# Sequence changes at a minibinder interface with endopeptidase p60

The target is the probable endopeptidase p60 from Blautia: MTAQGLYDICTPVSQSEAQPGDLIFFTGTYDAGVPVTHIGIYVGNGQMIHCGHPVQYTSINSPYWQSHFYGFGRW

The starting minibinder is: GDRELFLRVLRRMARRGGKFGRLIKKGVEELEEASEEEFLEALRELAEELEEFMENNPDEDESFAEFAVMLVHAMIEAEER

Modelled complex:
Amino acid sequence: MTAQGLYDICTPVSQSEAQPGDLIFFTGTYDAGVPVTHIGIYVGNGQMIHCGHPVQYTSINSPYWQSHFYGFGRW
Amino acid sequence: GDRELFLRVLRRMARRGGKFGRLIKKGVEELEEASEEEFLEALRELAEELEEFMENNPDEDESFAEFAVMLVHAMIEAEER
Repeated sequence: MTAQGLYDICTPVSQSEAQPGDLIFFTGTYDAGVPVTHIGIYVGNGQMIHCGHPVQYTSINSPYWQSHFYGFGRW
Repeated sequence: GDRELFLRVLRRMARRGGKFGRLIKKGVEELEEASEEEFLEALRELAEELEEFMENNPDEDESFAEFAVMLVHAMIEAEER
């Protein structure tokens, strides 16, 4: 999984400053031994696009994704 | 919309330079030049080129290439939605 590596090169972005096009990162979506386990692209209005098998739009405000939220980043 | 947002992410990826950066830059230029009828095919071509890049350059920019493939597939999904 490369999500941690992509997070490490991002500039952190606060939730209040996050914009469509920023990356969104999650923790604990599987047992990886590293904090960051999943990545998506924030598209605004509480939505992301990500590989959730298949690639799909998903609400970041669902209980699952809220509980696994790690942070936003910007390249 | 989502098309411009995804193109912005791709442009940022092209800034890495090297073979990967040049591939992305060329792909973005082709997407920006494509007609509406050609845009989806240009996305599919870019996806194929990125997959070929990963096969031919297995240790180079692997994390970025995998993410770029996901991003291009996201763009295809957005165009078909």

All structures, and the effect of every sequence change, are inferred from computation rather than measured.

## The hydrophobic faces of helices 1 and 4

In the first candidate, F6H+F67L+E77G, the predicted bond with the target is about as strong as in the parent sequence, meaning the best design so far. Binder Phe6 lies against target Ile41 and Ile49, whereas His6 hydrogen-bonds to target Tyr57. Binder Phe67 spans target Leu6, Leu23, Ile39, Ile41 and Trp75, of which the smaller leucine keeps Leu23 and Ile41, and Gly77 gives up only a marginal contact. Gains and losses may cancel, and the starting design remains the parent sequence.

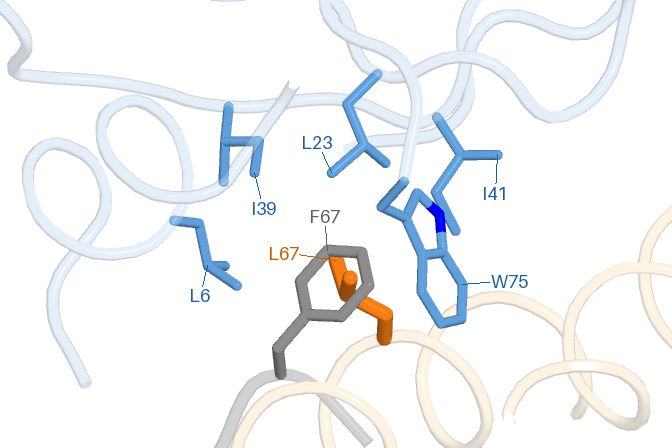
F67L, with the old side chain in gray, the new one in orange and target Leu6, Leu23, Ile39, Ile41 and Trp75 in blue. Each close-up shows one of several predicted models, with close polar atoms joined by dashes; some don't hold up in repeat predictions, and the text doesn't count them.

Assessed for binding, F6A+F64L is predicted to hold the target far less strongly than the parent sequence. Both changes remove aromatic rings from hydrophobic surfaces, with binder Phe64 having covered target Leu6, Ile9 and Trp75. Lost packing is a plausible cause, but the candidate cannot be placed reliably, and neither change can be blamed alone.

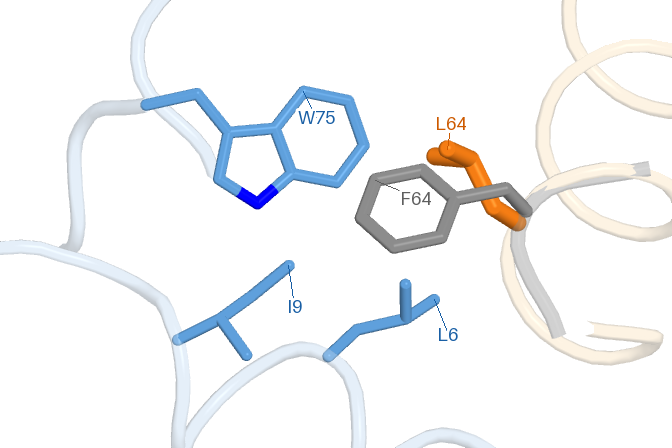
F64L laid onto the earlier pose, beside target Leu6, Ile9 and Trp75.

Modeled next is L5V+A74G, which appears to leave binding essentially unaffected. Binder Leu5 reaches target Pro20, Gly21 and Val43, while the shorter valine retains only Pro20. Gly74 lacks the methyl group that rested on target Ile49, although binder Ala78 now meets target Tyr57, perhaps in compensation. Neither change is kept.

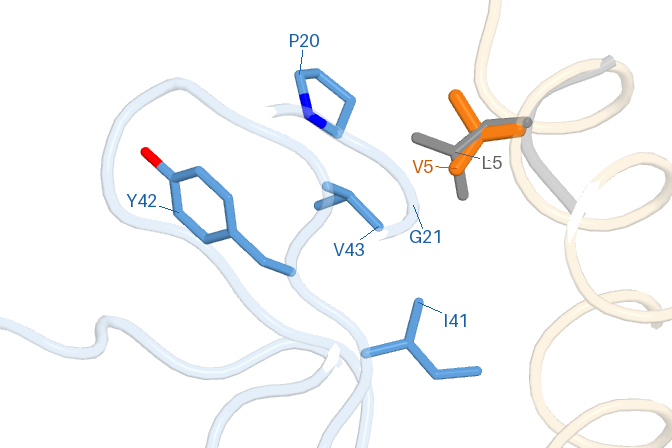
L5V with target Pro20, Gly21 and Val43.

K25R+M70L improves predicted affinity, and this candidate becomes the parent sequence. Binder position 25, on helix 2, makes no lasting target contact as either lysine or arginine. Binder Met70 only grazes target Cys51, whereas Leu70 settles against target Ile41 and His50. Binder Arg12 also gains packing and a backbone hydrogen bond at target Trp75. A better fit of the compact leucine against the target's strands is the likelier explanation, although it is not tested alone.

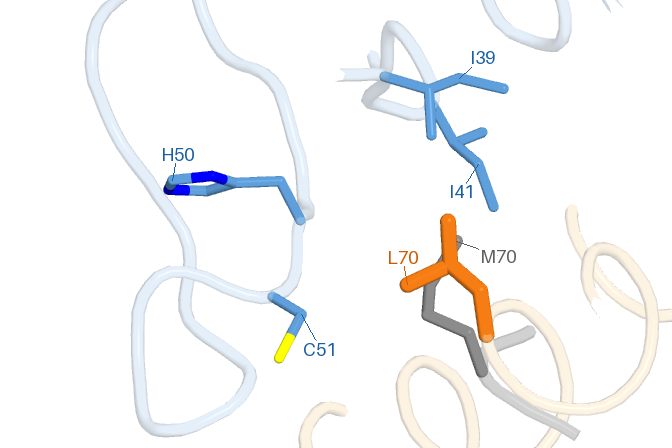
M70L with target Ile39, Ile41, His50 and Cys51.

## Around target Ile49 and Trp75

Versus the parent sequence, the A74V candidate is predicted to be much the weaker binder. Binder Ala74 rests on target Ile49, and valine keeps that contact while adding target Val55. Elsewhere, however, the hydrogen bonds from binder Arg12 to target Trp75 and from binder Glu66 to target Thr2 disappear. Valine branches at its β-carbon, and this bulk near the backbone may disturb how helix 4 sits.

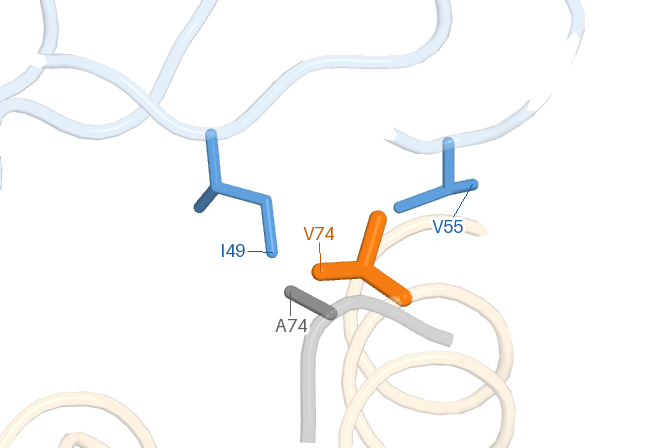
A74V with target Ile49 and Val55.

V9I, set against the parent sequence, is computed to bind more strongly and is carried forward. Binder Val9, on helix 1, only brushes target Gly21 and Trp75, whereas isoleucine, one carbon larger, packs against the tryptophan. Because the change is made alone, the gain belongs to it, probably through fuller burial of the indole ring.

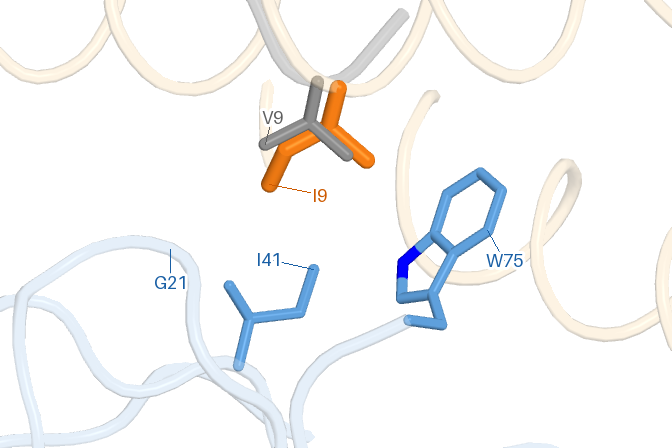
V9I with target Gly21, Ile41 and Trp75.

In the L5N+S63Y candidate, the modeled bond with the target is far weaker than in the parent sequence. Binder Leu5 had covered target Pro20, Gly21 and Val43, and binder Ser63 had sat against target Leu6. No dependable pose emerges, so the causes are conjectural: asparagine may be too polar for its patch, or tyrosine too large for the space of a serine.

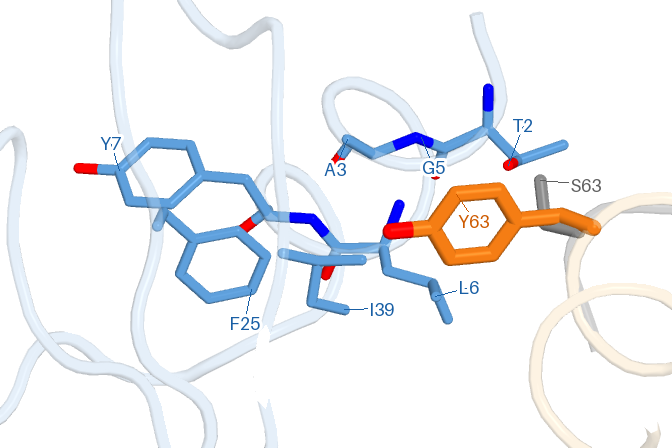
S63Y laid onto the earlier pose, near target Thr2, Gly5, Leu6 and Phe25.

When F6A+L70F+A74D is assessed, it is expected to bind far less strongly than the parent sequence. The binder adopts a different pose, in which Ala6 offers nothing in place of the phenylalanine's contacts with target Val43 and Ile49. Binder Phe70 leaves the leucine's site for target Ile49, Val55, Gln56 and Tyr57, and binder Asp74 hydrogen-bonds to that tyrosine. These new contacts apparently do not replace the original hydrophobic fit.

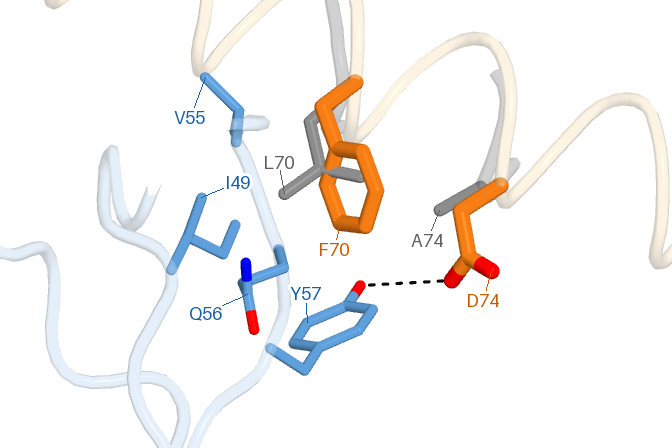
L70F+A74D with target Ile49, Val55, Gln56 and Tyr57, the old binder laid onto the new pose.

The next candidate modeled is I9V+A74I, and it appears to impair binding severely. Binder position 9 reverts to valine, exchanging target Trp75 for Gly21, while binder Ile74 touches target Ile49 and Val55. The pose shifts, and binder Arg12 loses its hydrogen bond to target Trp75, though it gains a salt bridge with target Asp22. Both changes may contribute, since one undoes an earlier gain and the other again puts a β-branched residue at position 74.

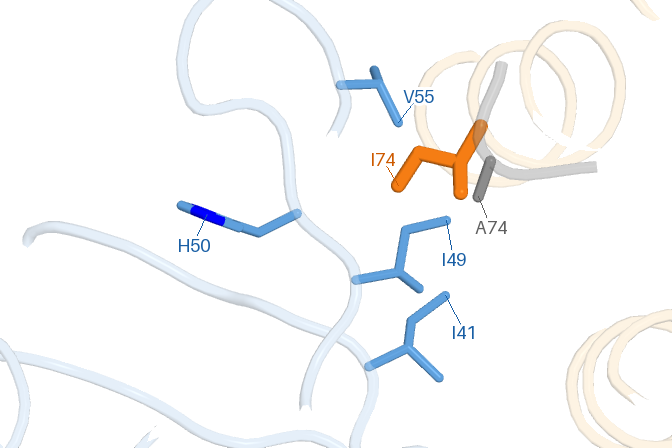
A74I with target Ile41, Ile49, His50 and Val55.

## The rim and the central patch

E66D+E77R+R81L improves computed affinity for the target, and all three changes enter the parent sequence. Binder Asp66 preserves the glutamate's hydrogen bond and packing with target Thr2. Binder Arg77 lies against target Val55, where the glutamate had met Ile49, and Leu81, at the binder's C-terminus, takes over the arginine's contact with target Tyr57. Leucine may suit that aromatic surface better, but the contacts differ too little to explain the gain or assign it to one change.

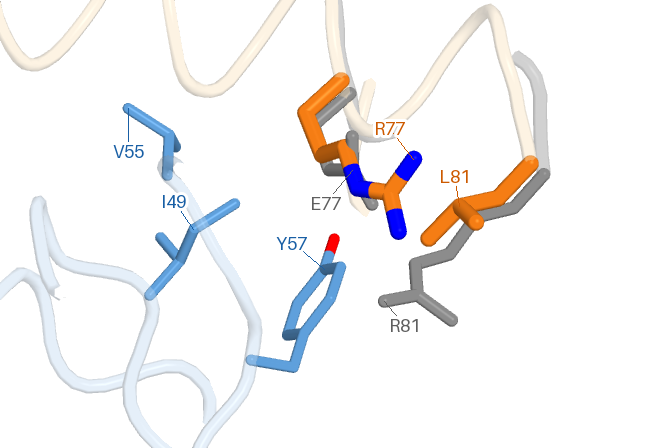
E77R+R81L with target Ile49, Val55 and Tyr57.

Compared with the parent sequence, L5R+R12K is predicted to be the weaker binder by far. Binder Lys12 keeps the arginine's interactions with target Trp75, but binder Arg5 abandons target Pro20 and Val43 for Gln19. The pose shifts, and binder Asp2 loses its hold on target Tyr57. Suspicion falls mainly on the charge introduced at a hydrophobic site, although the two changes are not separated.

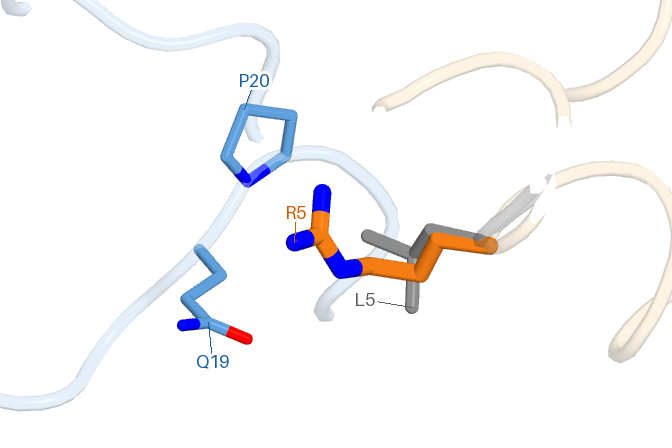
L5R with target Gln19 and Pro20, the old binder laid onto the new pose.

F67L and the parent sequence are roughly equivalent in predicted binding. Here leucine reaches the same target residues as binder Phe67, namely Leu6, Leu23, Ile41 and Trp75. This central patch therefore seems to accept an aliphatic side chain as readily as an aromatic one, in agreement with the first candidate. Phenylalanine is retained.

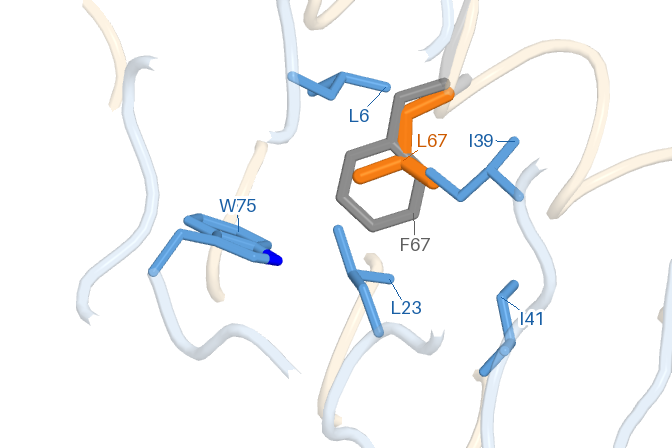
F67L with target Leu6, Leu23, Ile39, Ile41 and Trp75.

In R12I+E62T+A74F, the computed bond with the target is far weaker than in the parent sequence. The original binder residues engage target Trp75, Thr2 and Ile49, respectively, but the candidate's placement is too uncertain to show what replaces those contacts. Isoleucine cannot supply the arginine's side-chain hydrogen bond, and phenylalanine may crowd the site that alanine occupies.

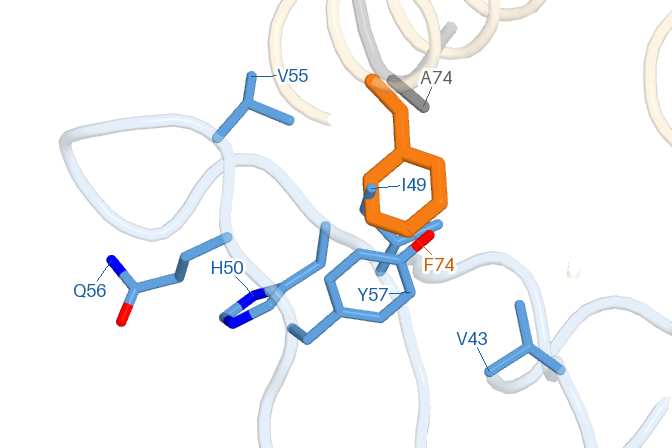
A74F laid onto the earlier pose, near target Ile49, Val55 and Tyr57.

On assessment, F6W+F64I+L71F is predicted to bind much less strongly than the parent sequence. Before the changes, binder Phe6 meets target Val43 and Ile49, Phe64 meets target Ile9 and Trp75, and Leu71 meets target Ile41. Again no trustworthy pose results. Since all three replacements are hydrophobic, size and shape presumably matter at one or more of these positions.

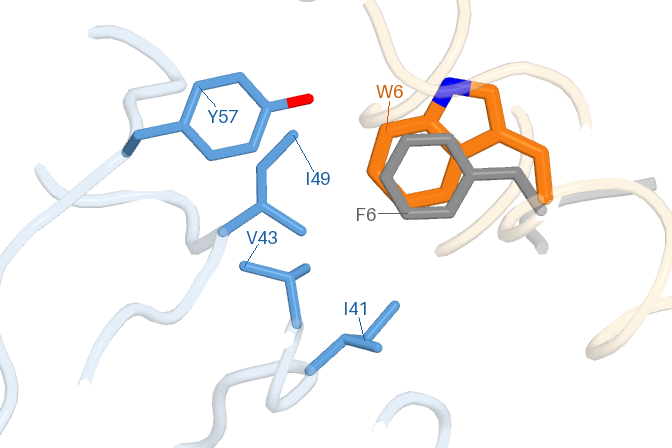
F6W with target Ile41, Val43, Ile49 and Tyr57.

## Polar contacts at target Tyr57, Trp75 and Thr2

Modeled alone, A74E appears to leave binding about where it was, and it is not adopted. In place of the alanine's contact with target Ile49, binder Glu74 touches target Val43 and hydrogen-bonds to target Tyr57. The pose shifts, and binder Asp2 loses its own bond to that tyrosine. Position 74 thus need not be small: a flexible side chain without β-branching can apparently reach a polar partner and offset what is lost.

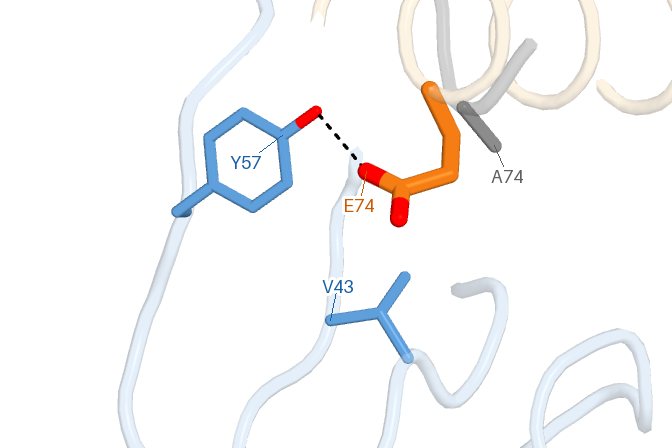
A74E with target Val43 and Tyr57, the old binder laid onto the new pose.

D2T+I9K+R12Q greatly weakens predicted affinity. Threonine at binder position 2 scarcely reaches target Tyr57, losing the aspartate's hydrogen bond. Binder Gln12 preserves the arginine's contacts with target Trp75, and binder Lys9 also bonds to that residue's backbone while touching target Gly21. Although binder Ile9 makes only light contacts in this parent sequence, a charge in its largely nonpolar surroundings may be costly, as may the lost bond to the tyrosine.

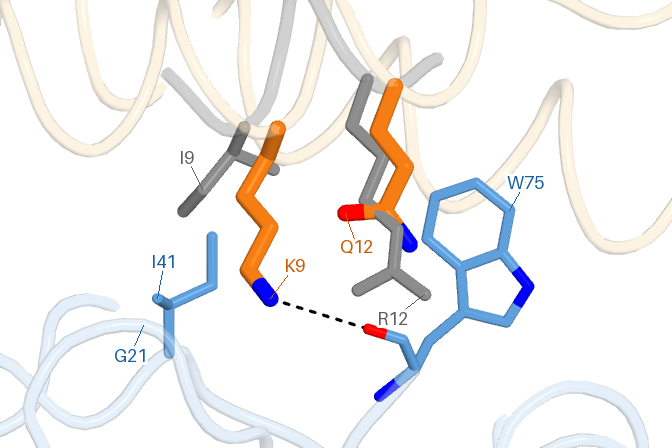
I9K+R12Q with target Gly21, Ile41 and Trp75.

Versus the parent sequence, D2I+E62Y+S63R is expected to be a far weaker binder. Binder Ile2 turns to target Val43 and cannot keep the hydrogen bond to target Tyr57. Binder Tyr62 loses the glutamate's contact with target Thr2, and binder Arg63 meets target Gly5 instead of Leu6. Binder Asp66 also loses its hydrogen bond to target Thr2, suggesting that polar anchors loosen on both helices.

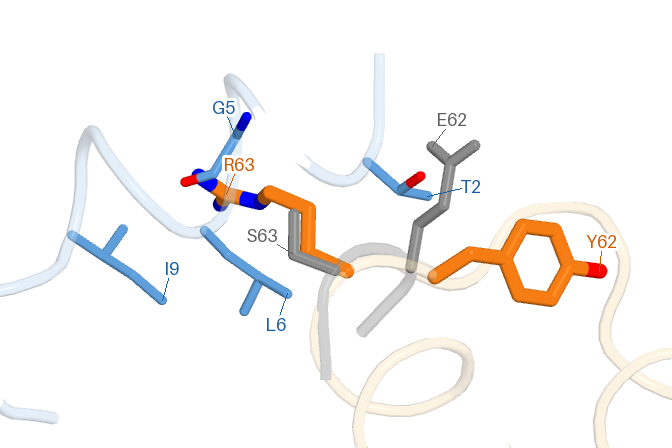
E62Y+S63R with target Thr2, Gly5, Leu6 and Ile9.

## The interface as a whole

The best design overall carries V9I+K25R+E66D+M70L+E77R+R81L. Its interface is modeled with confidence, and its predicted binding is far better than that of the starting design.

Its sequence is: GDRELFLRILRRMARRGGKFGRLIRKGVEELEEASEEEFLEALRELAEELEEFMENNPDEDESFADFAVLLVHAMIRAEEL

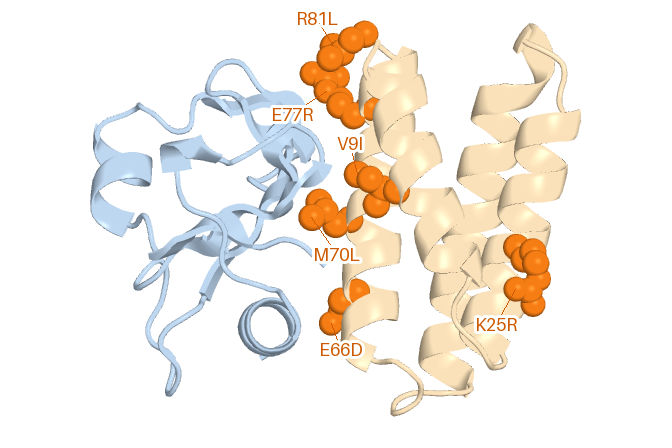
The final complex, with the target in pale blue, the binder in pale orange and side chains that differ from the start as orange spheres.

The predictions favor a binder that covers this target's hydrophobic surface with closely fitted side chains from two helices. On binder helix 1, Leu5 and Phe6 cover target Pro20, Val43 and Ile49, while Arg12 and Met13 engage target Trp75, and isoleucine is preferred to valine at position 9. On binder helix 4, Phe64, Phe67, Leu70 and Leu71 form the nonpolar core, with leucine also acceptable at 67. At the rim, the favored design keeps hydrogen bonds from binder Asp2 to target Tyr57 and from binder Asp66 to target Thr2, along with binder Glu62 and the small Ser63. Binder Arg77 and Leu81 rest on target Val55 and Tyr57.

At binder position 74, the predictions support alanine, tolerate glycine or glutamate, and disfavor β-branching, most clearly valine. On the less direct evidence of combined changes, they also argue against polar or charged residues at binder positions 5 and 9, bulky ones at 63, removal of Asp2, and reshaping several core side chains at once.